Changing a minibinder's interface with a Bacilli transglycosylase

The target was a transglycosylase from Bacilli, or possibly one domain of it. Its site combined strands and loops from the first half of the chain with a helical surface from the second. Every structure, gain, loss and tie described here was computed rather than measured.

Target sequence: MGTEHQTCMCDECGTMLLVKGCSKVRKHDDGIREHYIKCPRCRTEYTSYYTNADIRRMQQKVKKLFALRATMKKETAFDLYTKKLKEAQKKLEAAMLQLKEEMSTPHPKISEG

Starting binder, 64 residues: EEEEESEASEKEAIRAYRRFIDEVSEARDREEVKKIFDELLSESGGNPRAIAMMIAFYETIIDD

A model of the two together, with the target as the first chain:
């Protein structure tokens, strides 16, 4: 049961959304990508998160640490990589929240009609 | 009214996301991650912000 069956509800119109079918990516300047869900009925967009090149590199690090940790047989090695994983996840979360706040700036220069 | 509910919904989504990350950091394999994911999705009440964030993280580590 992967992500193909995941649903959510549009806050605006109550339509049930199949998340994978409603997920969109929009490219911004400087390699920034915006990930959002768009309701097909009312067209409301729900920004989920942004990534930039640094964030995407951090995502790869988290992925590698999780996969590498899964191969550890000794508990001390597993625990060490759990600590490394937690540190990497914390950095990733902080970077994502900071970028999301920056992209939500009250400086909308571009026409959005 | 609806904007305040949306703000509370986002706050709840961030809390769910952080719990997901914390529990995943302790999971030993992909089956445990999937179980955690399904459980927290059920708790999210269909919140699109929470679900999108959790899916992004899930796909980052599972490499679907």
């Amino acid at each position: 049961m992967g992500t193909e069956h995941q649903t959510c509800m549009c806050d605006e119109c109550g339509t049930m959304l199949l998340v994978k079918g409603c997920s969109k990516v929009r490219k911004h300047d400087d390699g920034i990508r915006e990930h959002y869900i768009k309701c097909p009925r009312c067209r409301t967009e729900y920004t989920s998160y942004y990534t930039n090149a640094d964030i995407r590199r951090m995502q790869q690090k988290v992925k590698k640490l999780f996969a590498l940790r899964a191969t550890m047989k000794k508990e001390t090695a597993f625990d060490l990589y759990t600590k490394k994983l937690k540190e990497a996840q914390k950095k990733l979360e902080a970077a994502m929240l900071q970028l999301k706040e920056e992209m939500s700036t009250p400086h909308p220069k571009i026409s959005e009609g | 009214e609806e904007e305040e509910e949306s703000e509370a919904s986002e706050k709840e989504a961030i809390r769910a996301y952080r719990r997901f990350i914390d529990e995943v950091s302790e999971a030993r394999d992909r089956e445990e991650v999937k179980k955690i994911f399904d459980e927290l999705l059920s708790e999210s009440g269909g919140n699109p912000r929470a679900i999108a964030m959790m899916i992004a993280f899930y796909e980052t580590i599972i490499d679907d």

Each mutant was made from, and compared with, the best design up to that point, called the parent sequence. Residues belong to the binder unless marked as the target's.

1. Adding G46R and R49Q made no real difference to predicted binding. Loop residue G46 had formed a backbone hydrogen bond with target M9, whereas arginine lay against that residue. In helix 3, Q49 gave up the salt bridge to target D11 and only grazed target T47. The new packing may have offset those losses. Neither change was kept.

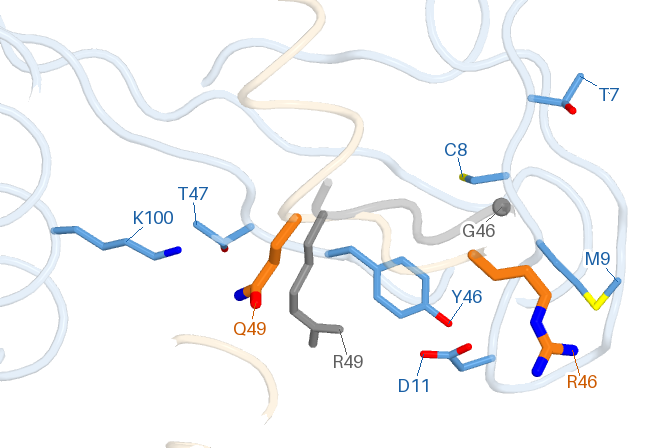
G46R and R49Q near target M9, D11 and T47, with old side chains gray, new ones orange and target residues blue. Only one of the repeated predictions is pictured each time, with dashes for its possible hydrogen bonds; the description keeps to bonds found in a majority of the models.

2. Once R18Q and E26F were made, the modelled grip was about as tight as the parent sequence's. Both helix 1 positions lost salt bridges, to target E93 and K86 respectively. Q18 still hydrogen-bonded to target E93 and reached target L97, perhaps compensating, while F26 hardly met target K86. The parent sequence stayed.

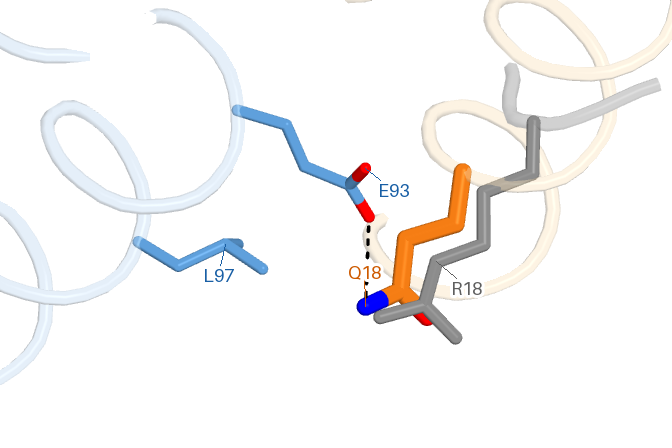
R18Q beside target E93 and L97.

3. I21L, A27H, I51V and D63E yielded a binder predicted to hold less firmly, and were dropped. Previously, I21 had rested on target Q89 and I51 on target C8 and V19, while A27 had a backbone hydrogen bond to target R69 and D63 a salt bridge to target K63. The mutant could not be placed reliably, so its contacts offered no explanation.

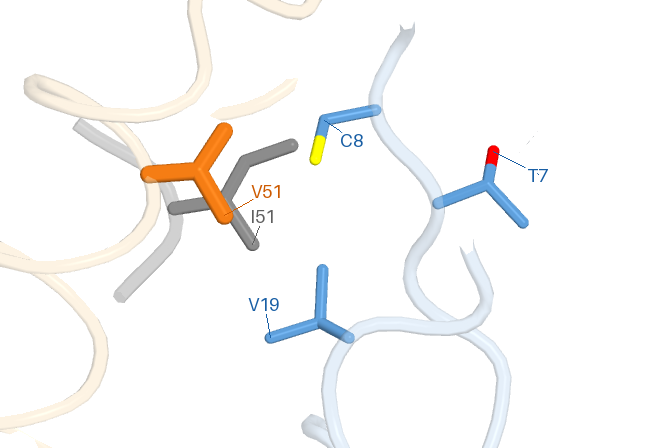
I51V beside target T7, C8 and V19.

4. For F37Y and I51V, predicted binding was flat, and neither was kept. The aromatic ring in helix 2 shifted from target T3 to target Q6. Valine, one carbon smaller than isoleucine, still covered target C8 and V19, suggesting that I51V alone had not caused the previous mutant's decline.

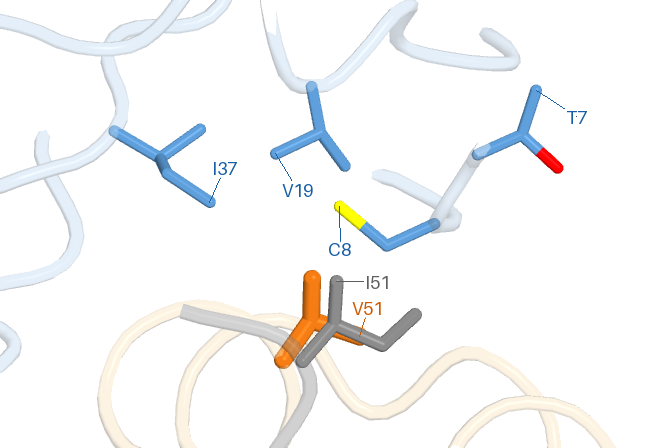
I51V among target C8, V19 and I37.

5. Given L41H and A56I, the binder was expected to bind no differently. In helix 2, H41 replaced leucine's packing against target Q6 with hydrogen bonds to that residue and the backbone of target T7. In helix 3, I56 retained alanine's contact with target Y49 and reached target M96. Contacts lost at V24 and F37 may have cancelled these gains. The changes were set aside.

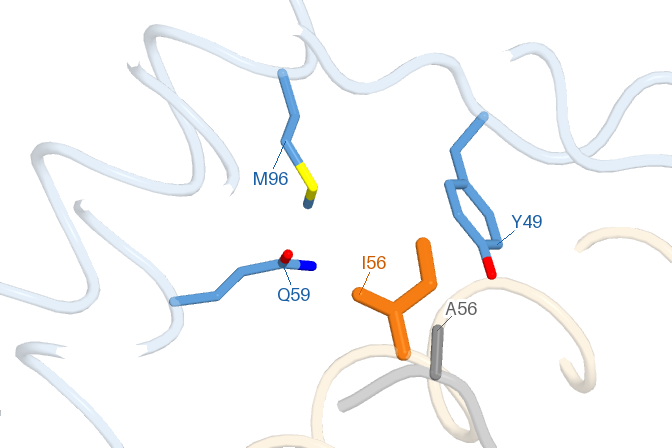
A56I near target Y49, Q59 and M96.

6. The K34E and I61A mutant performed on par with the parent sequence in the predictions, and was not kept. Position 34 had little contact with either charge. Shortening I61 loosened its contact with target F66, but neighboring I62 settled against that ring and possibly filled in.

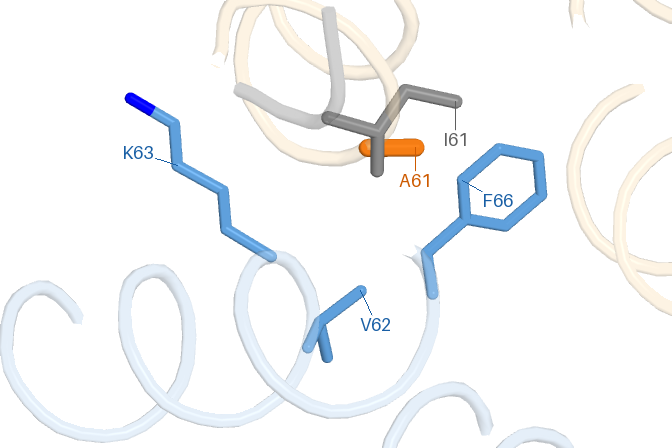
I61A near target V62, K63 and F66.

7. Adding P48V and A56P tightened predicted binding, and both helix 3 changes were carried forward. V48 retained proline's contacts with target C8 and Y46 and added target C10, D11 and I37. P56 lay against target M96 as well as target Y49. Between them, A52 gained a backbone hydrogen bond to target S48, although V24 lost contacts elsewhere. Helix 3 seemingly sat more snugly on the strands, but the credit could not be divided.

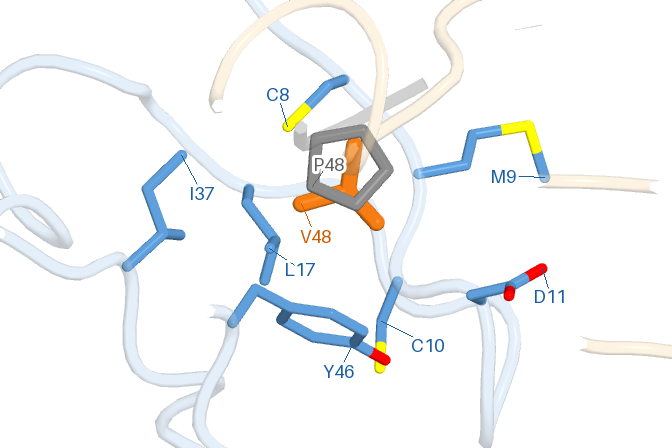
P48V among target C8, C10, D11, I37 and Y46.

8. Once E1S and R49H were made, the modelled grip was tighter, and this became the parent sequence. Position 1 had no lasting contact before or after, so H49 was the likelier contributor. It exchanged arginine's salt bridge with target D11 for a hydrogen bond and nestled against target D11 and Y46. A compact polar ring may have suited this spot better than a long, flexible charged group.

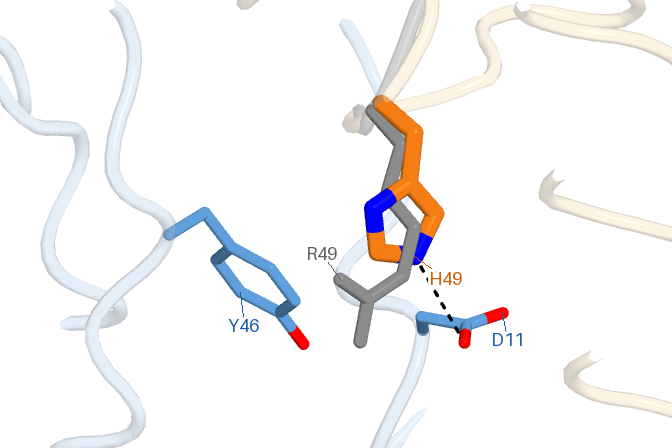
R49H beside target D11 and Y46.

9. Y58R and I61V yielded a binder predicted to grip less firmly, and were discarded. In helix 3, Y58 had lain against target G2 and T3 and hydrogen-bonded to the former's backbone; arginine only brushed target Q6. V61 still met target F66, so losing the tyrosine's flat ring and hydrogen bond looked the more probable cause.

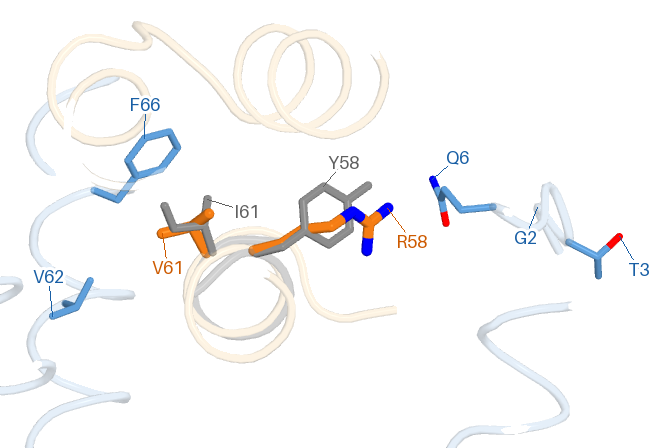
Y58R and I61V near target G2, T3, Q6 and F66.

10. For L41Q and I62V, predicted binding was up, and both were kept. Where leucine had leaned on target Q6, Q41 hydrogen-bonded to target T7, including its backbone. Position 62 went from marginal contact to nothing steady. An amide can both donate and accept hydrogen bonds, which plausibly suited this strand, though histidine had reached the same backbone in mutant 5 without a net gain.

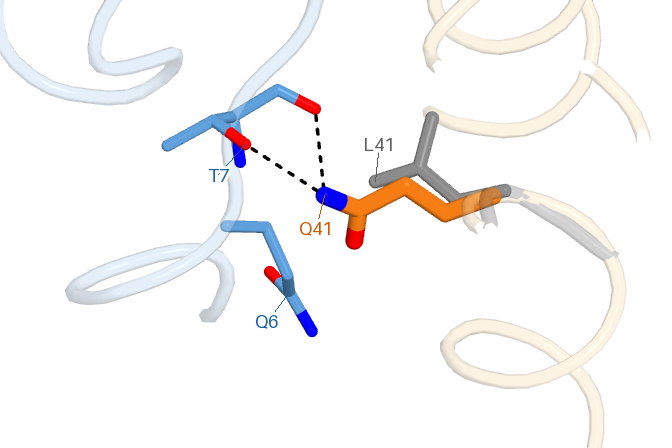
L41Q beside target Q6 and T7.

11. Given I21W and H49I, the binder was expected to bind far worse, so the parent sequence stayed. W21 made fuller contact with target Q89 than isoleucine had. I49, however, lost histidine's hydrogen bond to target D11 and its packing against target Y46. Replacing a fitted polar ring with a hydrocarbon beside a carboxylate probably hurt, although the bulky tryptophan could not be cleared.

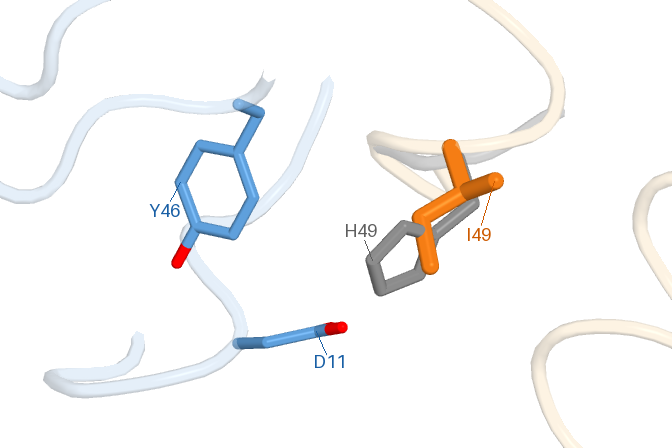
H49I beside target D11 and Y46.

12. The V48W and I51T mutant performed worse than the parent sequence in the predictions, and was dropped. W48 hydrogen-bonded to target D11 but lost target I37, while H49 lost its own bond to target D11 and its contact with target Y46, suggesting crowding. Polar T51 only skimmed target C8 and V19, a nonpolar patch that both isoleucine and valine had covered.

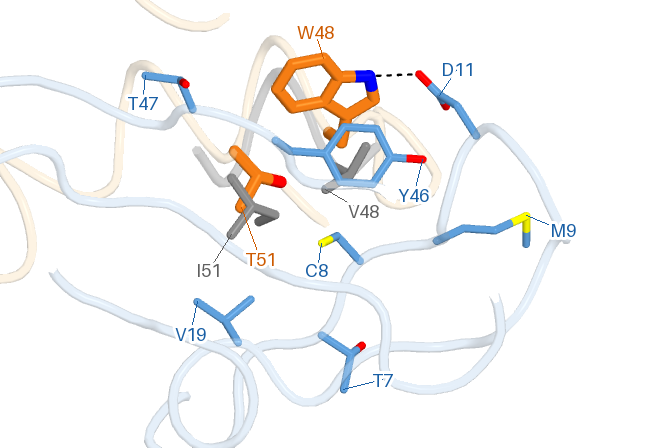
V48W and I51T near target C8, D11, V19 and Y46.

13. Adding A27Y, R28F, H49I and P56V weakened predicted binding greatly, and none was kept. In the parent sequence, the loop after helix 1 had engaged target R69 through A27, and target E75 and F78 through R28. H49 had bonded to target D11, and P56 had rested on target Y49 and M96. No trustworthy pose emerged to show what gave way, though H49I had also featured in mutant 11.

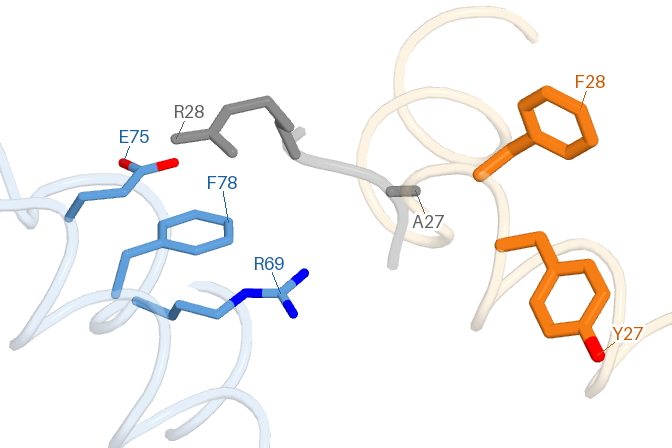
A27Y and R28F near target R69, E75 and F78, with the mutant overlaid on the parent sequence's pose.

14. Once P56A and E59L were made, the modelled grip was far looser, and both were rejected. Alanine still touched target Y49 but no longer reached target M96. Further along helix 3, leucine could not reproduce glutamate's hydrogen bond to target Y49 and lay against target T3 instead. Y17 also lost its bond to target E93. Either change could have been responsible.

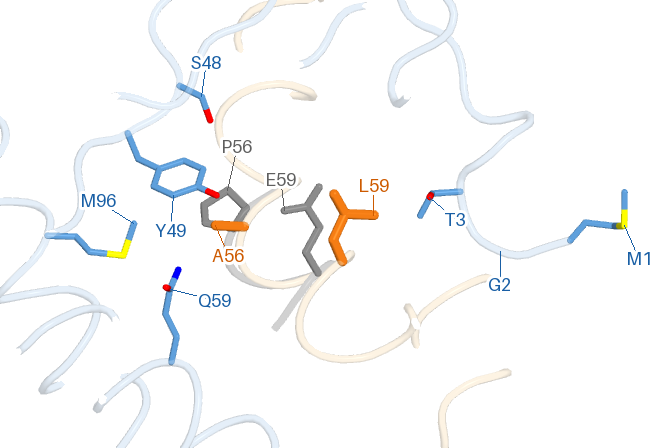
P56A and E59L near target T3, Y49 and M96.

15. R18M, E26I, A27G and H49N yielded a binder predicted to hold much less firmly. Nonpolar M18 and I26 lost the salt bridges to target E93 and K86, G27 lost the backbone bond to target R69, and N49 scarcely reached target D11 and Y46. Mutant 2 had tolerated losing both bridges, which pointed tentatively to positions 27 and 49. The parent sequence stayed.

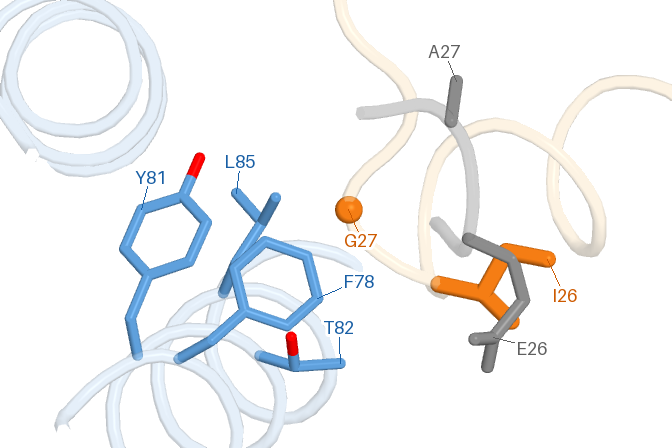
E26I and A27G near target F78, Y81, T82 and L85, with the old binder overlaid on the new pose.

16. For S9N, I21T, S25F and G46Y, predicted binding was up, and all were carried forward. Positions 9 and 21 remained peripheral. In helix 1, F25 extended serine's contact with target K86 to target L85 and Q89, while the binder's new Y46 covered target T7, C8 and M16. Both preserved their backbone hydrogen bonds, to target R69 and M9 respectively. The added aromatic surface probably outweighed losses that included the E26 salt bridge, though no change was tested alone.

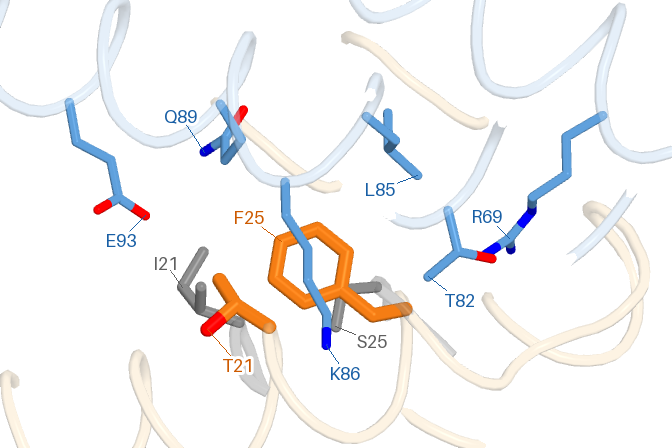
S25F and I21T near target R69, L85, K86, Q89 and E93.

17. Given A27V and F57S, the binder was expected to bind far worse, and neither was kept. A27 had supplied a backbone bond to target R69, and F57 in helix 3 had pressed against target V62 and Q89. Branched valine might have strained the loop, or small serine left a gap, but without a dependable pose both remained guesses.

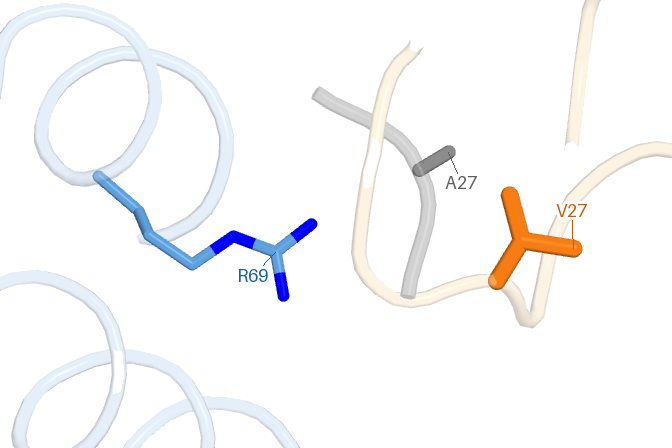
A27V near target R69, with the mutant overlaid on the parent sequence's pose.

18. The E2S and I55L mutant performed on par with the parent sequence in the predictions, and was not adopted. Position 2 stayed out of steady contact. In helix 3, L55 kept target V19 while trading target Q6 for target I37, so this spot apparently accepted either shape of nonpolar side chain.

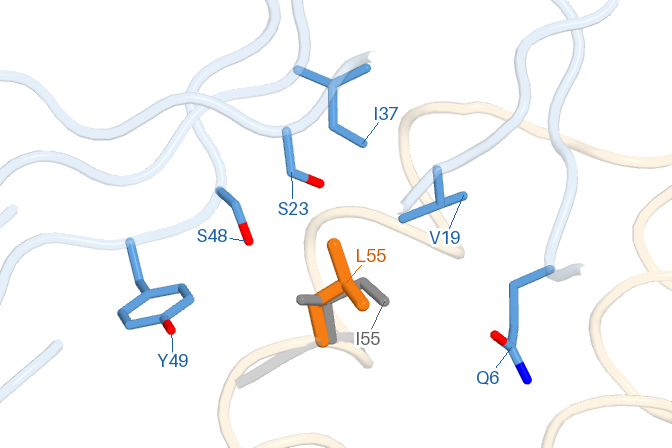
I55L among target Q6, V19 and I37.

The best design overall was mutant 16, predicted to bind far better than the start and modelled with a confident interface. It carried E1S, S9N, I21T, S25F, L41Q, G46Y, P48V, R49H, A56P and I62V.

Final sequence: SEEEESEANEKEAIRAYRRFTDEVFEARDREEVKKIFDELQSESGYNVHAIAMMIPFYETIVDD

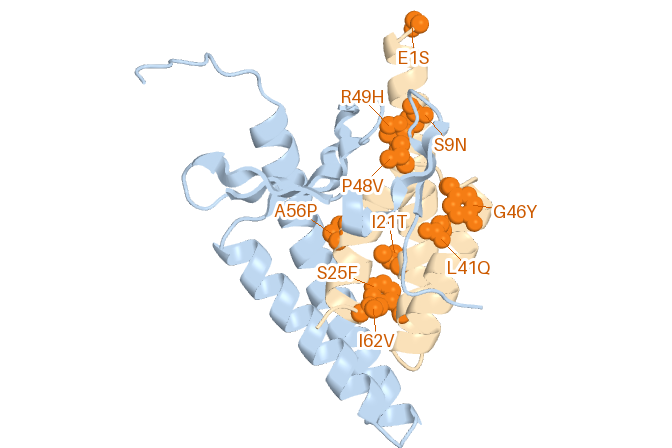
The whole final complex, with the target pale blue, the binder pale orange and side chains that differ from the start as orange spheres.

Against this target, the predictions favored a closely fitted helix 3: valine at 48, histidine at 49 facing target D11 and Y46, medium nonpolar residues at 51 and 55, and proline at 56 against target Y49 and M96. They also favored retaining the aromatics F57 and Y58, and the hydrogen bond from E59. Around that helix, they favored glutamine at 41 for target T7, and aromatic rings at 25 and 46 that added packing while preserving backbone hydrogen bonds.

They argued against replacing A27 or the installed H49, since every mutant that did so fell behind, and against combining a bulky residue at 48 with a polar one at 51. Because changes always came in groups, each of these preferences remained an inference about its position.